User: In a loop beside a mostly greasy helical patch on methylglyoxal synthase from Eubacteriales sits a lone lysine, the only positive charge at the site we want a nanobody to cover. Here are the two chains, each numbered sequentially from its first residue.

Target, methylglyoxal synthase: MNIGFITHNDKKALMENFCIAYKGILKKHHLYATGMTAKRIEMATGLTVTKFLPGAMGGDKQFQNEITNGGIDMVIFFHSSSFENKTDGMSLEEITRVCDLYNVPLATNIATAESLVMCLDNGDLIR
Starting nanobody: QVQLAESGGGLVQPGGSLRLSCSASGGSFFAFVMGWYRQAPGKQRELVASIFDVIVIRTNYADSVKGRFTISRDNVEKRVYLEMNNLKPEDTAVYYCNAIDNAGEYWGQGTQVTVSS

Backbone model:
Amino acid sequence: MNIGFITHNDKKALMENFCIAYKGILKKHHLYATGMTAKRIEMATGLTVTKFLPGAMGGDKQFQNEITNGGIDMVIFFHSSSFENKTDGMSLEEITRVCDLYNVPLATNIATAESLVMCLDNGDLIR
Amino acid sequence: QVQLAESGGGLVQPGGSLRLSCSASGGSFFAFVMGWYRQAPGKQRELVASIFDVIVIRTNYADSVKGRFTISRDNVEKRVYLEMNNLKPEDTAVYYCNAIDNAGEYWGQGTQVTVSS
């Protein structure tokens, strides 16, 4: 399955550790992220991540287009709890709207992300 | 603010054992991730061990320490431990406690571990 990762800057450490904890599952799938998030995941886990442009350079539109085209089966978005920390930020509102419209699973917190990845590994997610 | 303090470092002979402890103070001790990193002179900081504790507890170890090191946490005492057995000169480094909650990432000041005859 195709898994999209989005993270604001203050959540990159959490995303890295999530990917470390679940790399045995994630290695079976195709991973996608914007440039800096992709580099962070690759460095932390050794997994291959397909890179979109940085969010400030149109990576948000690339990501959204892949969702609308059926190219992303699941989105994990660890967003900032502080608006001051929005470097390369993608809009939570826009990603939520697109995922809702195209019925794509979206995790916006770590507990939901863990639940989705475990469901994925059990073969319980239907595309 | 969460503050982390390490203890238990020191000088030990090859084959010896140490137990590192990290105490957390300030704020809540409910962290999604607690872990230990190490940095040897001239090398990048590397993950040694972590506990991911959200719904299902998962531990992760660097390949170089598997079977020798054990991470554990005590939520009542607000501590995380690293039991290090069969220590090797290659384990010589500054060891840092790390914690991640929903608000951010926190680091201790580090404790020196030296494995030398």
């Amino acid at each position: 399955m195709n898994i999209g990762f989005i993270t604001h800057n203050d959540k990159k450490a959490l995303m890295e550790n999530f990917c470390i904890a679940y790399k045995g599952i994630l290695k079976k799938h195709h991973l996608y992220a914007t440039g800096m998030t992709a580099k962070r995941i690759e460095m932390a886990t050794g997994l291959t991540v397909t890179k979109f442009l940085p969010g400030a350079m149109g990576g948000d539109k690339q990501f959204q287009n892949e969702i609308t085209n059926g190219g992303i089966d699941m989105v994990i978005f660890f967003h900032s709890s502080s608006f001051e920390n929005k470097t390369d930020g993608m809009s939570l509102e826009e990603i939520t709207r697109v995922c809702d419209l195209y019925n794509v699973p979206l995790a916006t917190n770590i507990a939901t992300a863990e639940s989705l990845v475990m469901c994925l590994d059990n073969g319980d997610l239907i595309r | 603010q969460v503050q982390l303090a390490e203890s238990g470092g020191g000088l030990v002979q090859p084959g010896g054992s140490l137990r590192l402890s990290c105490s957390a103070s300030g704020g809540s001790f409910f962290a999604f991730v607690m872990g230990w990193y190490r940095q040897a002179p001239g090398k990048q900081r590397e993950l040694v061990a972590s506990i991911f504790d959200v719904i299902v507890i998962r531990t992760n170890y660097a390949d170089s320490v598997k079977g020798r090191f054990t991470i554990s946490r005590d939520n009542v005492e607000k501590r995380v431990y690293l039991e290090m057995n069969n220590l090797k000169p290659e384990d010589t480094a500054v060891y840092y406690c790390n914690a991640i909650d929903n608000a951010g990432e926190y680091w201790g000041q580090g404790t020196q571990v030296t494995v030398s005859s």

How does the starting nanobody sit on that patch?

Advisor: Everything here, structures and binding effects alike, comes from structure-based computation and not from measurement. In the model, CDR3 reaches the lysine, Lys11, through Asn102, while Ile100 meets target residues Ala13, Leu14 and Asn17. CDR1 places Phe32 against Leu14 and Ile110. CDR2 covers the rest: Phe52 and Val54 lie on greasy helix residues, and Ile55 and Val56 give backbone hydrogen bonds to the target's Glu114.

User: Round 1 puts tyrosine in place of three binder residues: Phe32 in CDR1, Arg58 in CDR2 and Glu105 in CDR3. Phe32 touches Leu14 and Ile110, Arg58 hydrogen-bonds to the backbone of Ala21 and lies on Tyr22, and Glu105 rests on Ala13. What happens?

Advisor: The trio is predicted to impair binding severely, so the starting design remains the best design so far. The model finds no dependable placement for the variant, so there are no new contacts to read. Two charged side chains are lost at once, which may matter, but the three effects cannot be separated.

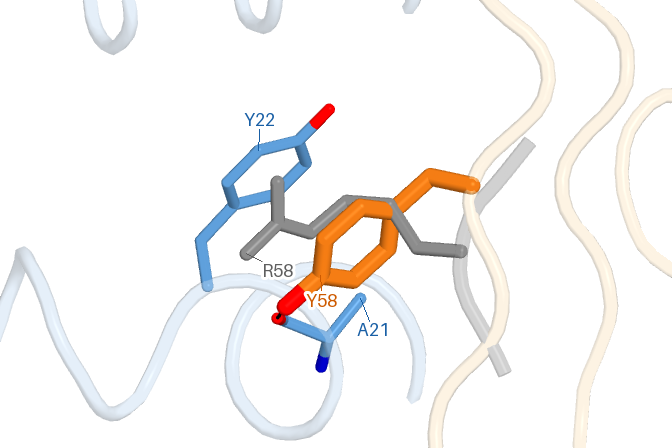
Tyrosine in place of the binder's Arg58, with the old side chain gray, the new one orange, and target residues Ala21 and Tyr22 blue. The close-ups each come from a single predicted structure, whose polar contacts are dashed; only those that persist from model to model count as bonds in the text.

User: Round 2 tries leucine in place of Phe32, isoleucine in place of Val54 and serine in place of Ile100. Val54, in CDR2, lies against Ile110 and Ala111; Ile100, in CDR3, against Ala13, Leu14 and Asn17.

Advisor: The modelled interface deteriorates sharply, and nothing is carried forward. Again no trustworthy pose emerges. Serine is smaller and more polar than the isoleucine it replaces, a plausible weakness beside Ala13 and Leu14, though its two companions could share the blame.

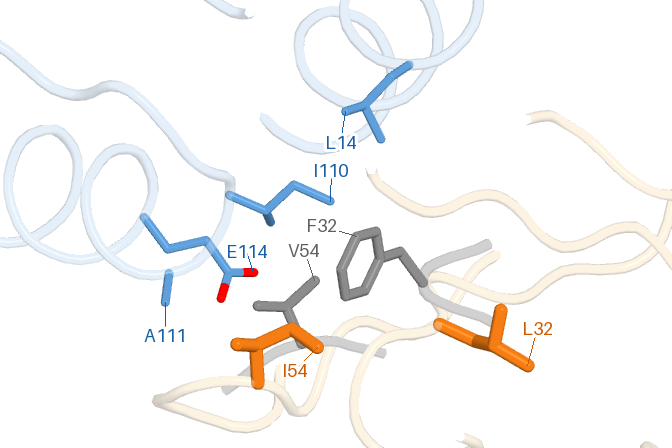
Isoleucine in place of Val54 and leucine in place of Phe32, near target residues Leu14, Ile110, Ala111 and Glu114.

User: Round 3 goes bigger and more polar: histidine in place of Val54, lysine in place of Val56 and tryptophan in place of Ile100. Val56 gives a backbone hydrogen bond to Glu114 and its side chain touches Met118. Could a lysine pair with that glutamate?

Advisor: On charge alone it could, yet this set is predicted to impair binding by a wide margin, and the best design so far is unchanged. The variant has no reliable pose, so no such pairing can be claimed. Tryptophan may simply be too bulky for the place Ile100 occupies, but that is only one candidate among three.

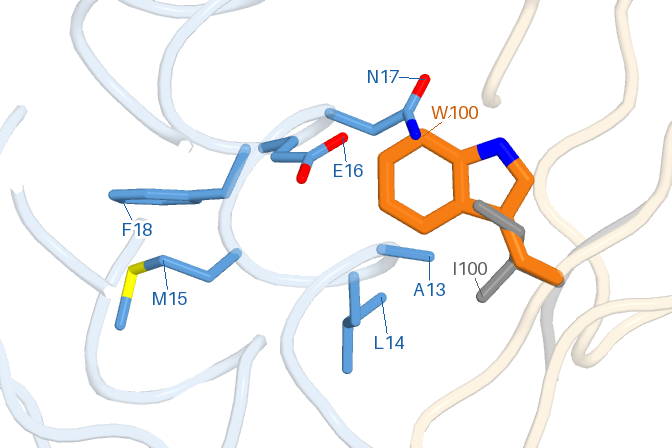
Tryptophan in place of Ile100, laid onto the earlier design's pose, near target residues Ala13, Leu14, Met15, Glu16, Asn17 and Phe18.

User: Round 4 is gentler and stays in CDR2: leucine in place of Ile55 and threonine in place of Val56. Ile55 touches Ala111 and Glu114 and also gives Glu114 a backbone hydrogen bond.

Advisor: This pair is predicted to improve binding, and both substitutions are carried forward. Leu55 keeps every contact Ile55 had. Thr56 keeps the backbone hydrogen bond and adds one from its side chain to Glu114, giving up the touch on Met118. A polar hydroxyl probably suits an acidic neighbor better than valine does, although the gain belongs to the pair.

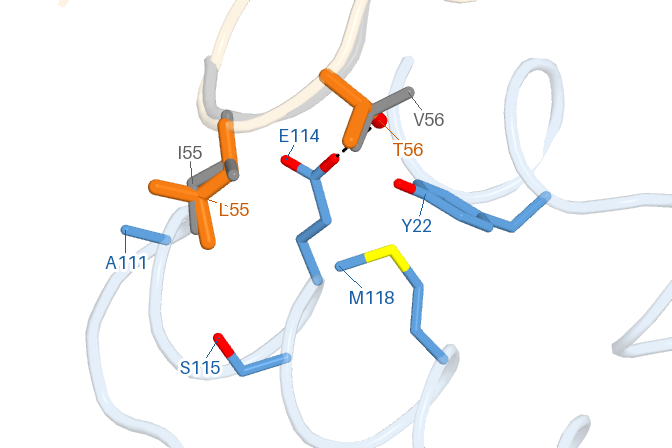
Leucine in place of Ile55 and threonine in place of Val56, near target residues Tyr22, Ala111, Glu114, Ser115 and Met118.

User: Round 5 builds on that with asparagine in place of Phe32, glycine in place of Thr56 and valine in place of Arg58. Arg58 now lies against Ala21 and Tyr22.

Advisor: The modelled interface deteriorates greatly, and the round 4 design stands. No pose can be relied on. Glycine has no side chain to hydrogen-bond to Glu114, and asparagine is polar where Phe32 met greasy Leu14 and Ile110; either could contribute, as could the loss of the arginine.

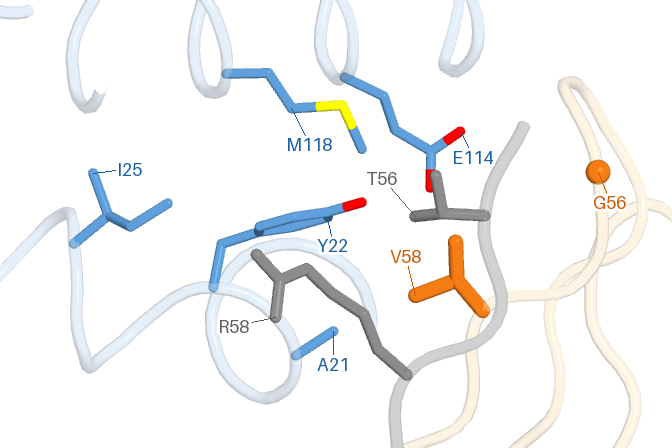
Valine in place of Arg58 and glycine in place of Thr56, near target residues Ala21, Tyr22, Ile25, Glu114 and Met118.

User: Round 6 brings in aromatics: tyrosine in place of Phe52, tyrosine in place of Val54 and phenylalanine in place of Asn102. Phe52 covers Phe18, Ala21, Tyr22 and Ile110, while Asn102 gives a backbone hydrogen bond to Lys11.

Advisor: Binding is predicted to be strongly impaired, and none of the three is kept. The model does not settle on a placement. Tyrosine is much larger than Val54, so crowding is a fair guess, but the round cannot single it out.

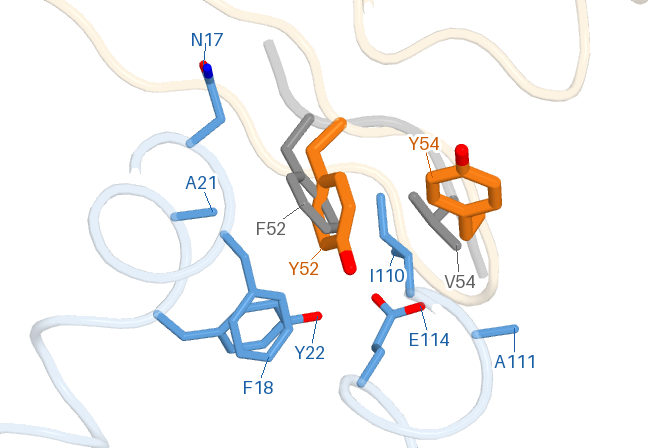
Tyrosine in place of Phe52 and of Val54, near target residues Asn17, Phe18, Ala21, Tyr22, Ile110, Ala111 and Glu114.

User: Round 7 pairs tyrosine in place of Phe32 with glycine in place of Leu55, which touches Ala111 and Glu114 and gives Glu114 a backbone hydrogen bond.

Advisor: The modelled interface deteriorates badly, leaving the best design so far as it was. Without a dependable pose, the contacts cannot say why. Glycine certainly removes the side chain that met Ala111, which may be costly, but the tyrosine has not been tested apart from it.

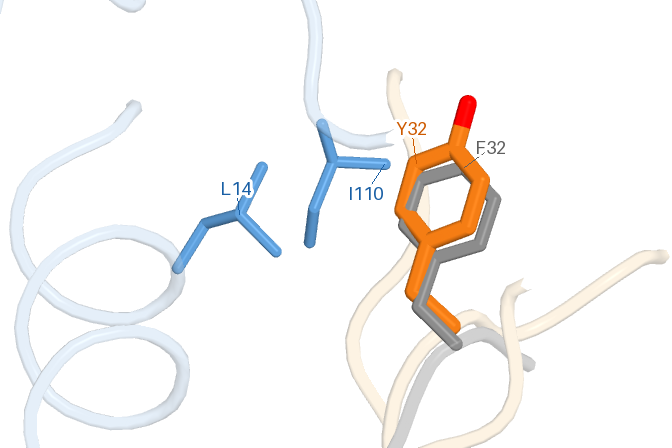
Tyrosine in place of Phe32, near target residues Leu14 and Ile110.

User: Round 8 makes two modest CDR3 changes: valine in place of Ile100 and glutamine in place of Asn102.

Advisor: Predicted binding is essentially unchanged, so the pair is not adopted. Val100 still meets Leu14 but loses Ala13 and Asn17, and Gln102 keeps the backbone hydrogen bond to Lys11. Valine is slightly smaller but just as greasy, which may be why so little changes.

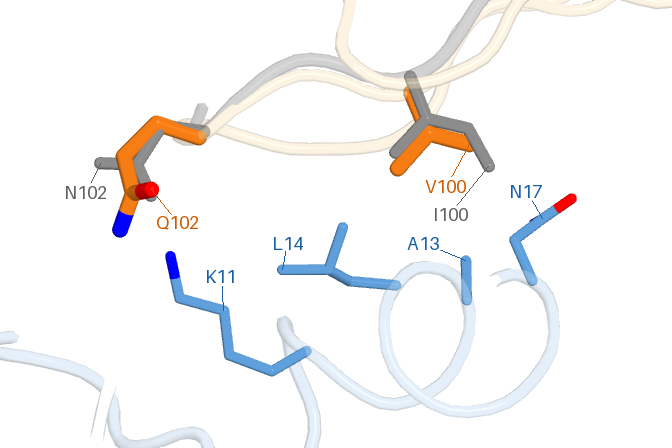
Valine in place of Ile100 and glutamine in place of Asn102, near target residues Lys11, Ala13, Leu14 and Asn17.

User: Round 9 returns to CDR2, with phenylalanine in place of both Val54 and Leu55 and threonine in place of Arg58.

Advisor: These three together are predicted to impair binding severely; the round 4 design still leads. No firm pose comes out. Two large rings replace smaller side chains while a long, charged one is lost, so crowding and lost reach are both possible, and neither is isolated.

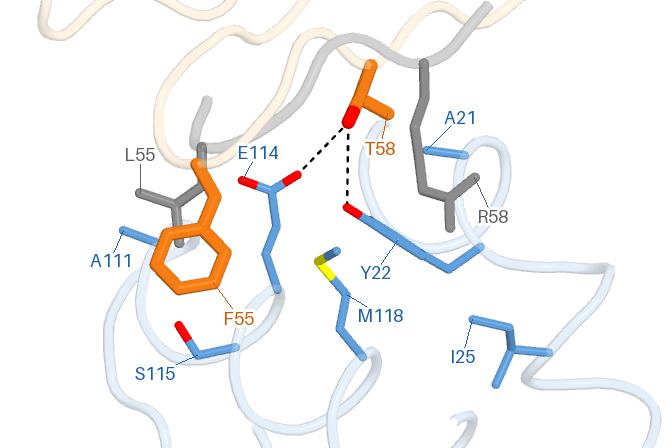
Phenylalanine in place of Leu55 and threonine in place of Arg58, near target residues Ala21, Tyr22, Ile25, Ala111, Glu114, Ser115 and Met118.

User: Round 10 combines tyrosine in place of Phe32, phenylalanine in place of Ser50 and leucine in place of Phe52. Ser50, in CDR2, only grazes Ile20, whereas Phe52 has its four contacts with Phe18, Ala21, Tyr22 and Ile110.

Advisor: The modelled interface improves, and all three are carried forward. Phe50 now lies on Asn17, Ile20 and Ala21, and Tyr32 keeps Leu14 and Ile110. Leu52 retains only Ala21, and Thr56 loses both hydrogen bonds to Glu114. The likely benefit is the greasy surface Phe50 covers, which seems to outweigh those losses.

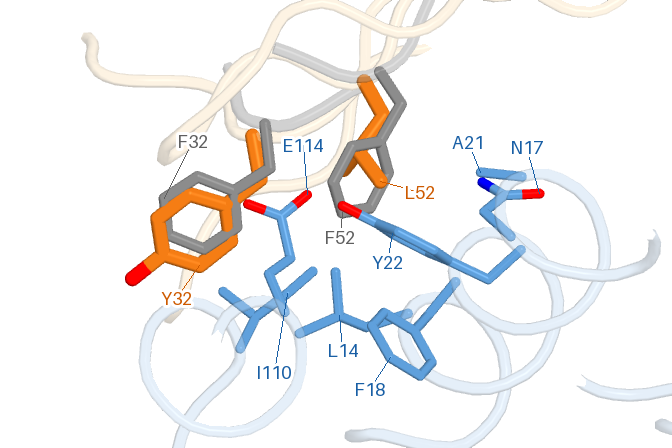
Leucine in place of Phe52 and tyrosine in place of Phe32, near target residues Leu14, Asn17, Phe18, Ala21, Tyr22, Ile110 and Glu114.

User: Round 11 reverses part of that: serine in place of Phe50 and phenylalanine in place of Leu52, plus glutamine in place of Asn102, which now hydrogen-bonds to Lys11 through both backbone and side chain.

Advisor: Binding is predicted to be impaired, though less drastically than in the collapses above, and the round 10 design stays in front. Phe52 recovers its four contacts and Thr56 its hydrogen bonds to Glu114, while Gln102 keeps the backbone bond to Lys11 and reaches Ser81. Ser50, however, has no lasting contact. Losing Phe50's greasy cover is the likeliest cost, with the glutamine a possible contributor.

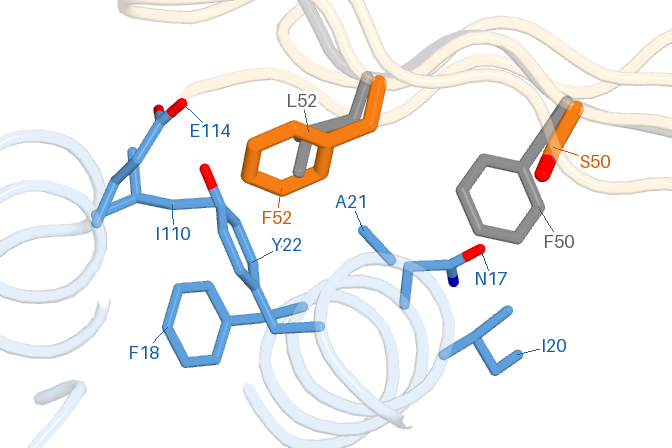
Phenylalanine in place of Leu52 and serine in place of Phe50, near target residues Asn17, Phe18, Ile20, Ala21, Tyr22, Ile110 and Glu114.

User: Round 12 tries isoleucine in place of Ser28 in CDR1, glutamate in place of Asp53 in CDR2 and glutamate in place of Asn102. Neither Ser28 nor Asp53 has a steady contact with the target.

Advisor: The set is predicted to improve binding and becomes the best design so far. Glu102 forms a salt bridge with Lys11, keeps the backbone hydrogen bond to it and adds one to Ser81. Ile28 and Glu53 still touch nothing, and Arg58 regains its hydrogen bond to the backbone of Ala21. Opposite charges meeting at Lys11 is the natural explanation, though the three were not tested singly.

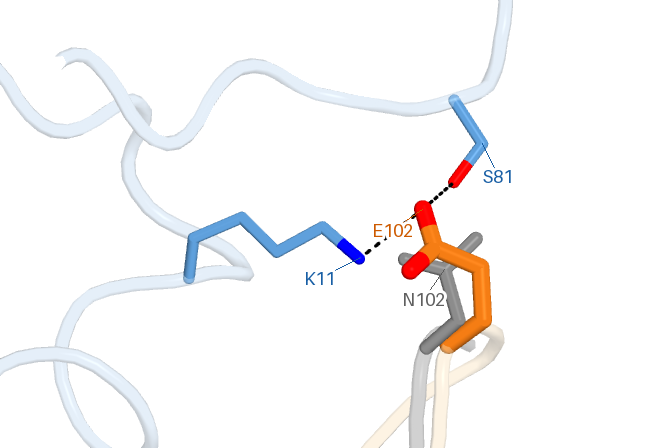
Glutamate in place of Asn102, near target residues Lys11 and Ser81.

User: Round 13 has tyrosine in place of Leu52, valine in place of Leu55 and leucine in place of Ile100. Leu52 now makes only light contact with its neighbors, including Phe18, Ala21 and Tyr22; Leu55 touches Ala111 and Ile100 touches Ala13 and Leu14.

Advisor: The modelled interface deteriorates sharply, and nothing is adopted. The pose is unreliable. Valine and leucine are mild changes on paper, so the bulkier, more polar tyrosine is the easier suspect, but that remains a guess.

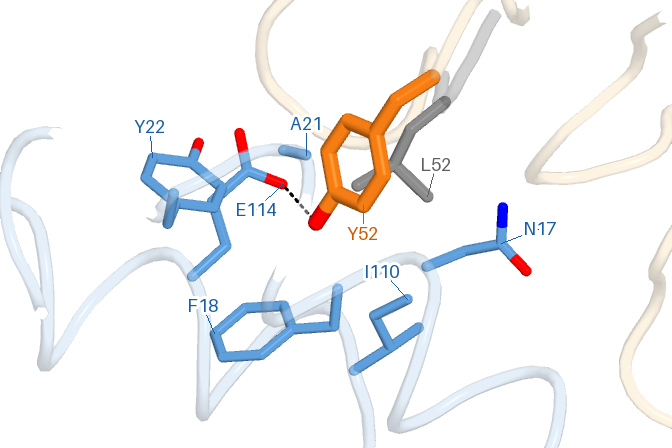
Tyrosine in place of Leu52, near target residues Asn17, Phe18, Ala21, Tyr22, Ile110 and Glu114.

User: Round 14 puts leucine in place of Phe29, a CDR1 residue without steady target contact, histidine in place of Tyr32 and serine in place of Phe50.

Advisor: This combination is predicted to impair binding, a clear loss but not a collapse, so the round 12 design holds. His32 keeps both of Tyr32's contacts, and Leu52 and Ile100 pick up Tyr22 and Asn17. Ser50 merely brushes Asn17. As in round 11, the missing greasy bulk at position 50 fits the decline.

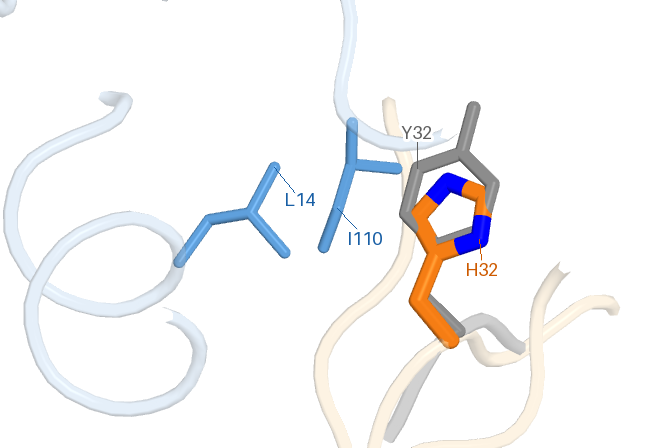
Histidine in place of Tyr32, near target residues Leu14 and Ile110.

User: Round 15 uses tyrosine in place of Phe50, proline in place of Val54 and valine in place of Ile100. Val54 now touches Glu114 as well as Ile110 and Ala111.

Advisor: Predicted binding is heavily impaired, and the three are dropped. No sound placement is found, so the contacts offer no explanation. Valine at 100 made little difference in round 8, in an earlier background, which shifts some suspicion to the other two without settling it.

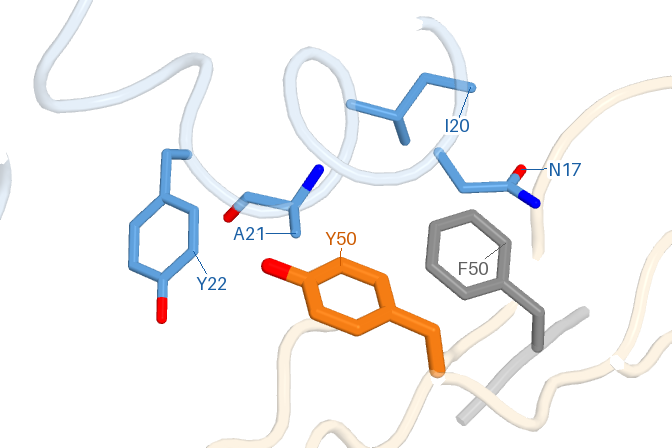
Tyrosine in place of Phe50, near target residues Asn17, Ile20, Ala21 and Tyr22.

User: Round 16 has phenylalanine in place of Leu52, phenylalanine in place of Val54 and leucine in place of Glu105, which just grazes Ala13.

Advisor: The modelled interface deteriorates greatly, and the best design so far is unchanged. This time contacts are visible: Phe52 spreads over Asn17, Phe18, Ala21, Tyr22, Ile110 and Glu114, and Thr56 hydrogen-bonds to Glu114 again. Phe54 loses Glu114, Arg58 loses a hydrogen bond to Tyr22, and Leu105 still only grazes Ala13. These contacts do not explain so large a drop; more touching is not automatically better.

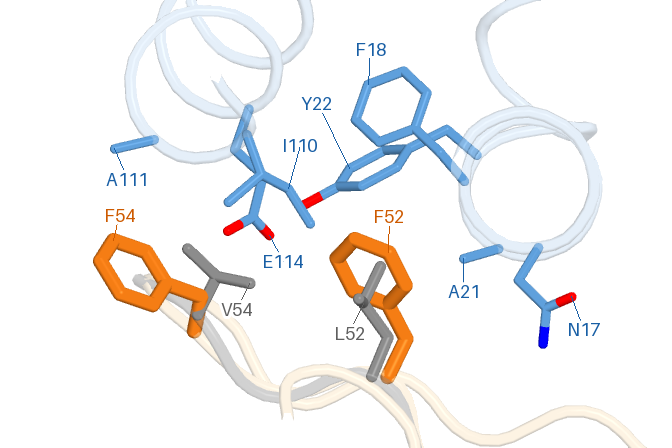
Phenylalanine in place of Leu52 and of Val54, near target residues Asn17, Phe18, Ala21, Tyr22, Ile110, Ala111 and Glu114.

User: Round 17 works where the binder has no steady contact: leucine in place of Ala31 in CDR1, threonine in place of Ile57 in CDR2 and leucine in place of Ala103 in CDR3.

Advisor: The trio is predicted to improve binding and is carried forward whole. Leu103 grazes Ser81, Leu31 and Thr57 still touch nothing, Glu105 settles on Ala13, and Glu102 gives up its backbone hydrogen bond to Lys11. Changes this small leave the improvement largely unexplained.

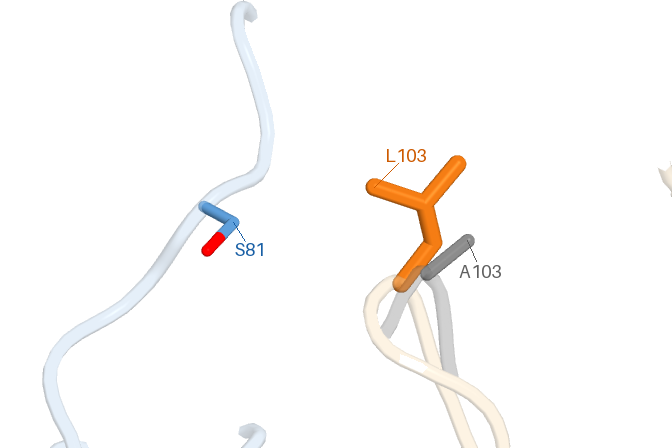
Leucine in place of Ala103, near target residue Ser81.

User: Round 18 puts glycine in place of Phe50, isoleucine in place of Val54 and lysine in place of Glu102, which holds a salt bridge with Lys11 and a hydrogen bond to Ser81.

Advisor: Binding is predicted to be severely impaired, so the round 17 design keeps its place. Gly50 has no steady contact and Ile54 loses Glu114. Lys102 keeps only backbone hydrogen bonds, to Lys11 and Ser81, while Thr56 regains its two to Glu114. Setting one positive charge beside another is a likely fault, with the loss of Phe50 a second.

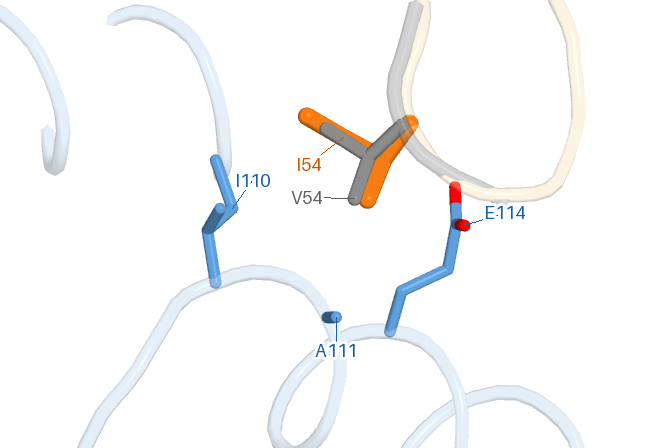
Isoleucine in place of Val54, near target residues Ile110, Ala111 and Glu114.

User: No rounds remain. Which design comes out best, and what does this target want from a binder?

Advisor: The round 17 design is the overall best, predicted to bind far better than the start, with a confident modelled interface. Whether it binds in reality is unknown.

Final nanobody: QVQLAESGGGLVQPGGSLRLSCSASGGIFFLYVMGWYRQAPGKQRELVAFILEVLTTRTNYADSVKGRFTISRDNVEKRVYLEMNNLKPEDTAVYYCNAIDELGEYWGQGTQVTVSS

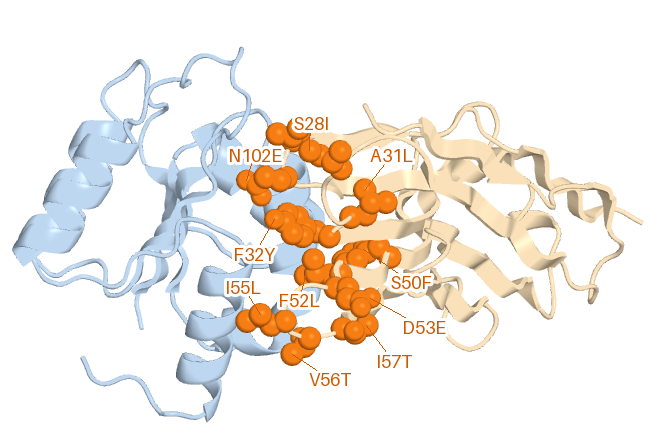
The whole final complex, with the target pale blue, the binder pale orange, and the side chains that differ from the start as orange spheres.

The predictions favor a greasy center with matched charge at the edge. At position 50, they favor phenylalanine over Asn17, Ile20 and Ala21; sets with serine, glycine or tyrosine there all lose ground. Leucine at 52 goes well with it, and sets restoring phenylalanine or bringing in tyrosine fare worse. Val54, against Ile110 and Ala111, is best left alone: every set that changes it falls far behind, though never by itself. Leucine at 55 suits Ala111, while sets with glycine, phenylalanine or valine fail.

In CDR1, an aromatic at 32 suits Leu14 and Ile110. Tyrosine is in the best design but also in two failed sets, so its own value is uncertain. In CDR3, Ile100 fits Ala13 and Leu14; valine is tolerated once, while sets with serine, tryptophan or leucine fail.

For charge, the predictions favor glutamate at 102 to face Lys11, and lysine there looks like a poor choice. Keeping Arg58 beside Ala21 and Tyr22 is also favored, since all three sets that replace it collapse. Threonine at 56 arrives with an improvement, but its hydrogen bonds to Glu114 come and go without tracking the outcome, so they are a weak guide. Most substitutions were tested in company, so these are leanings to test one at a time.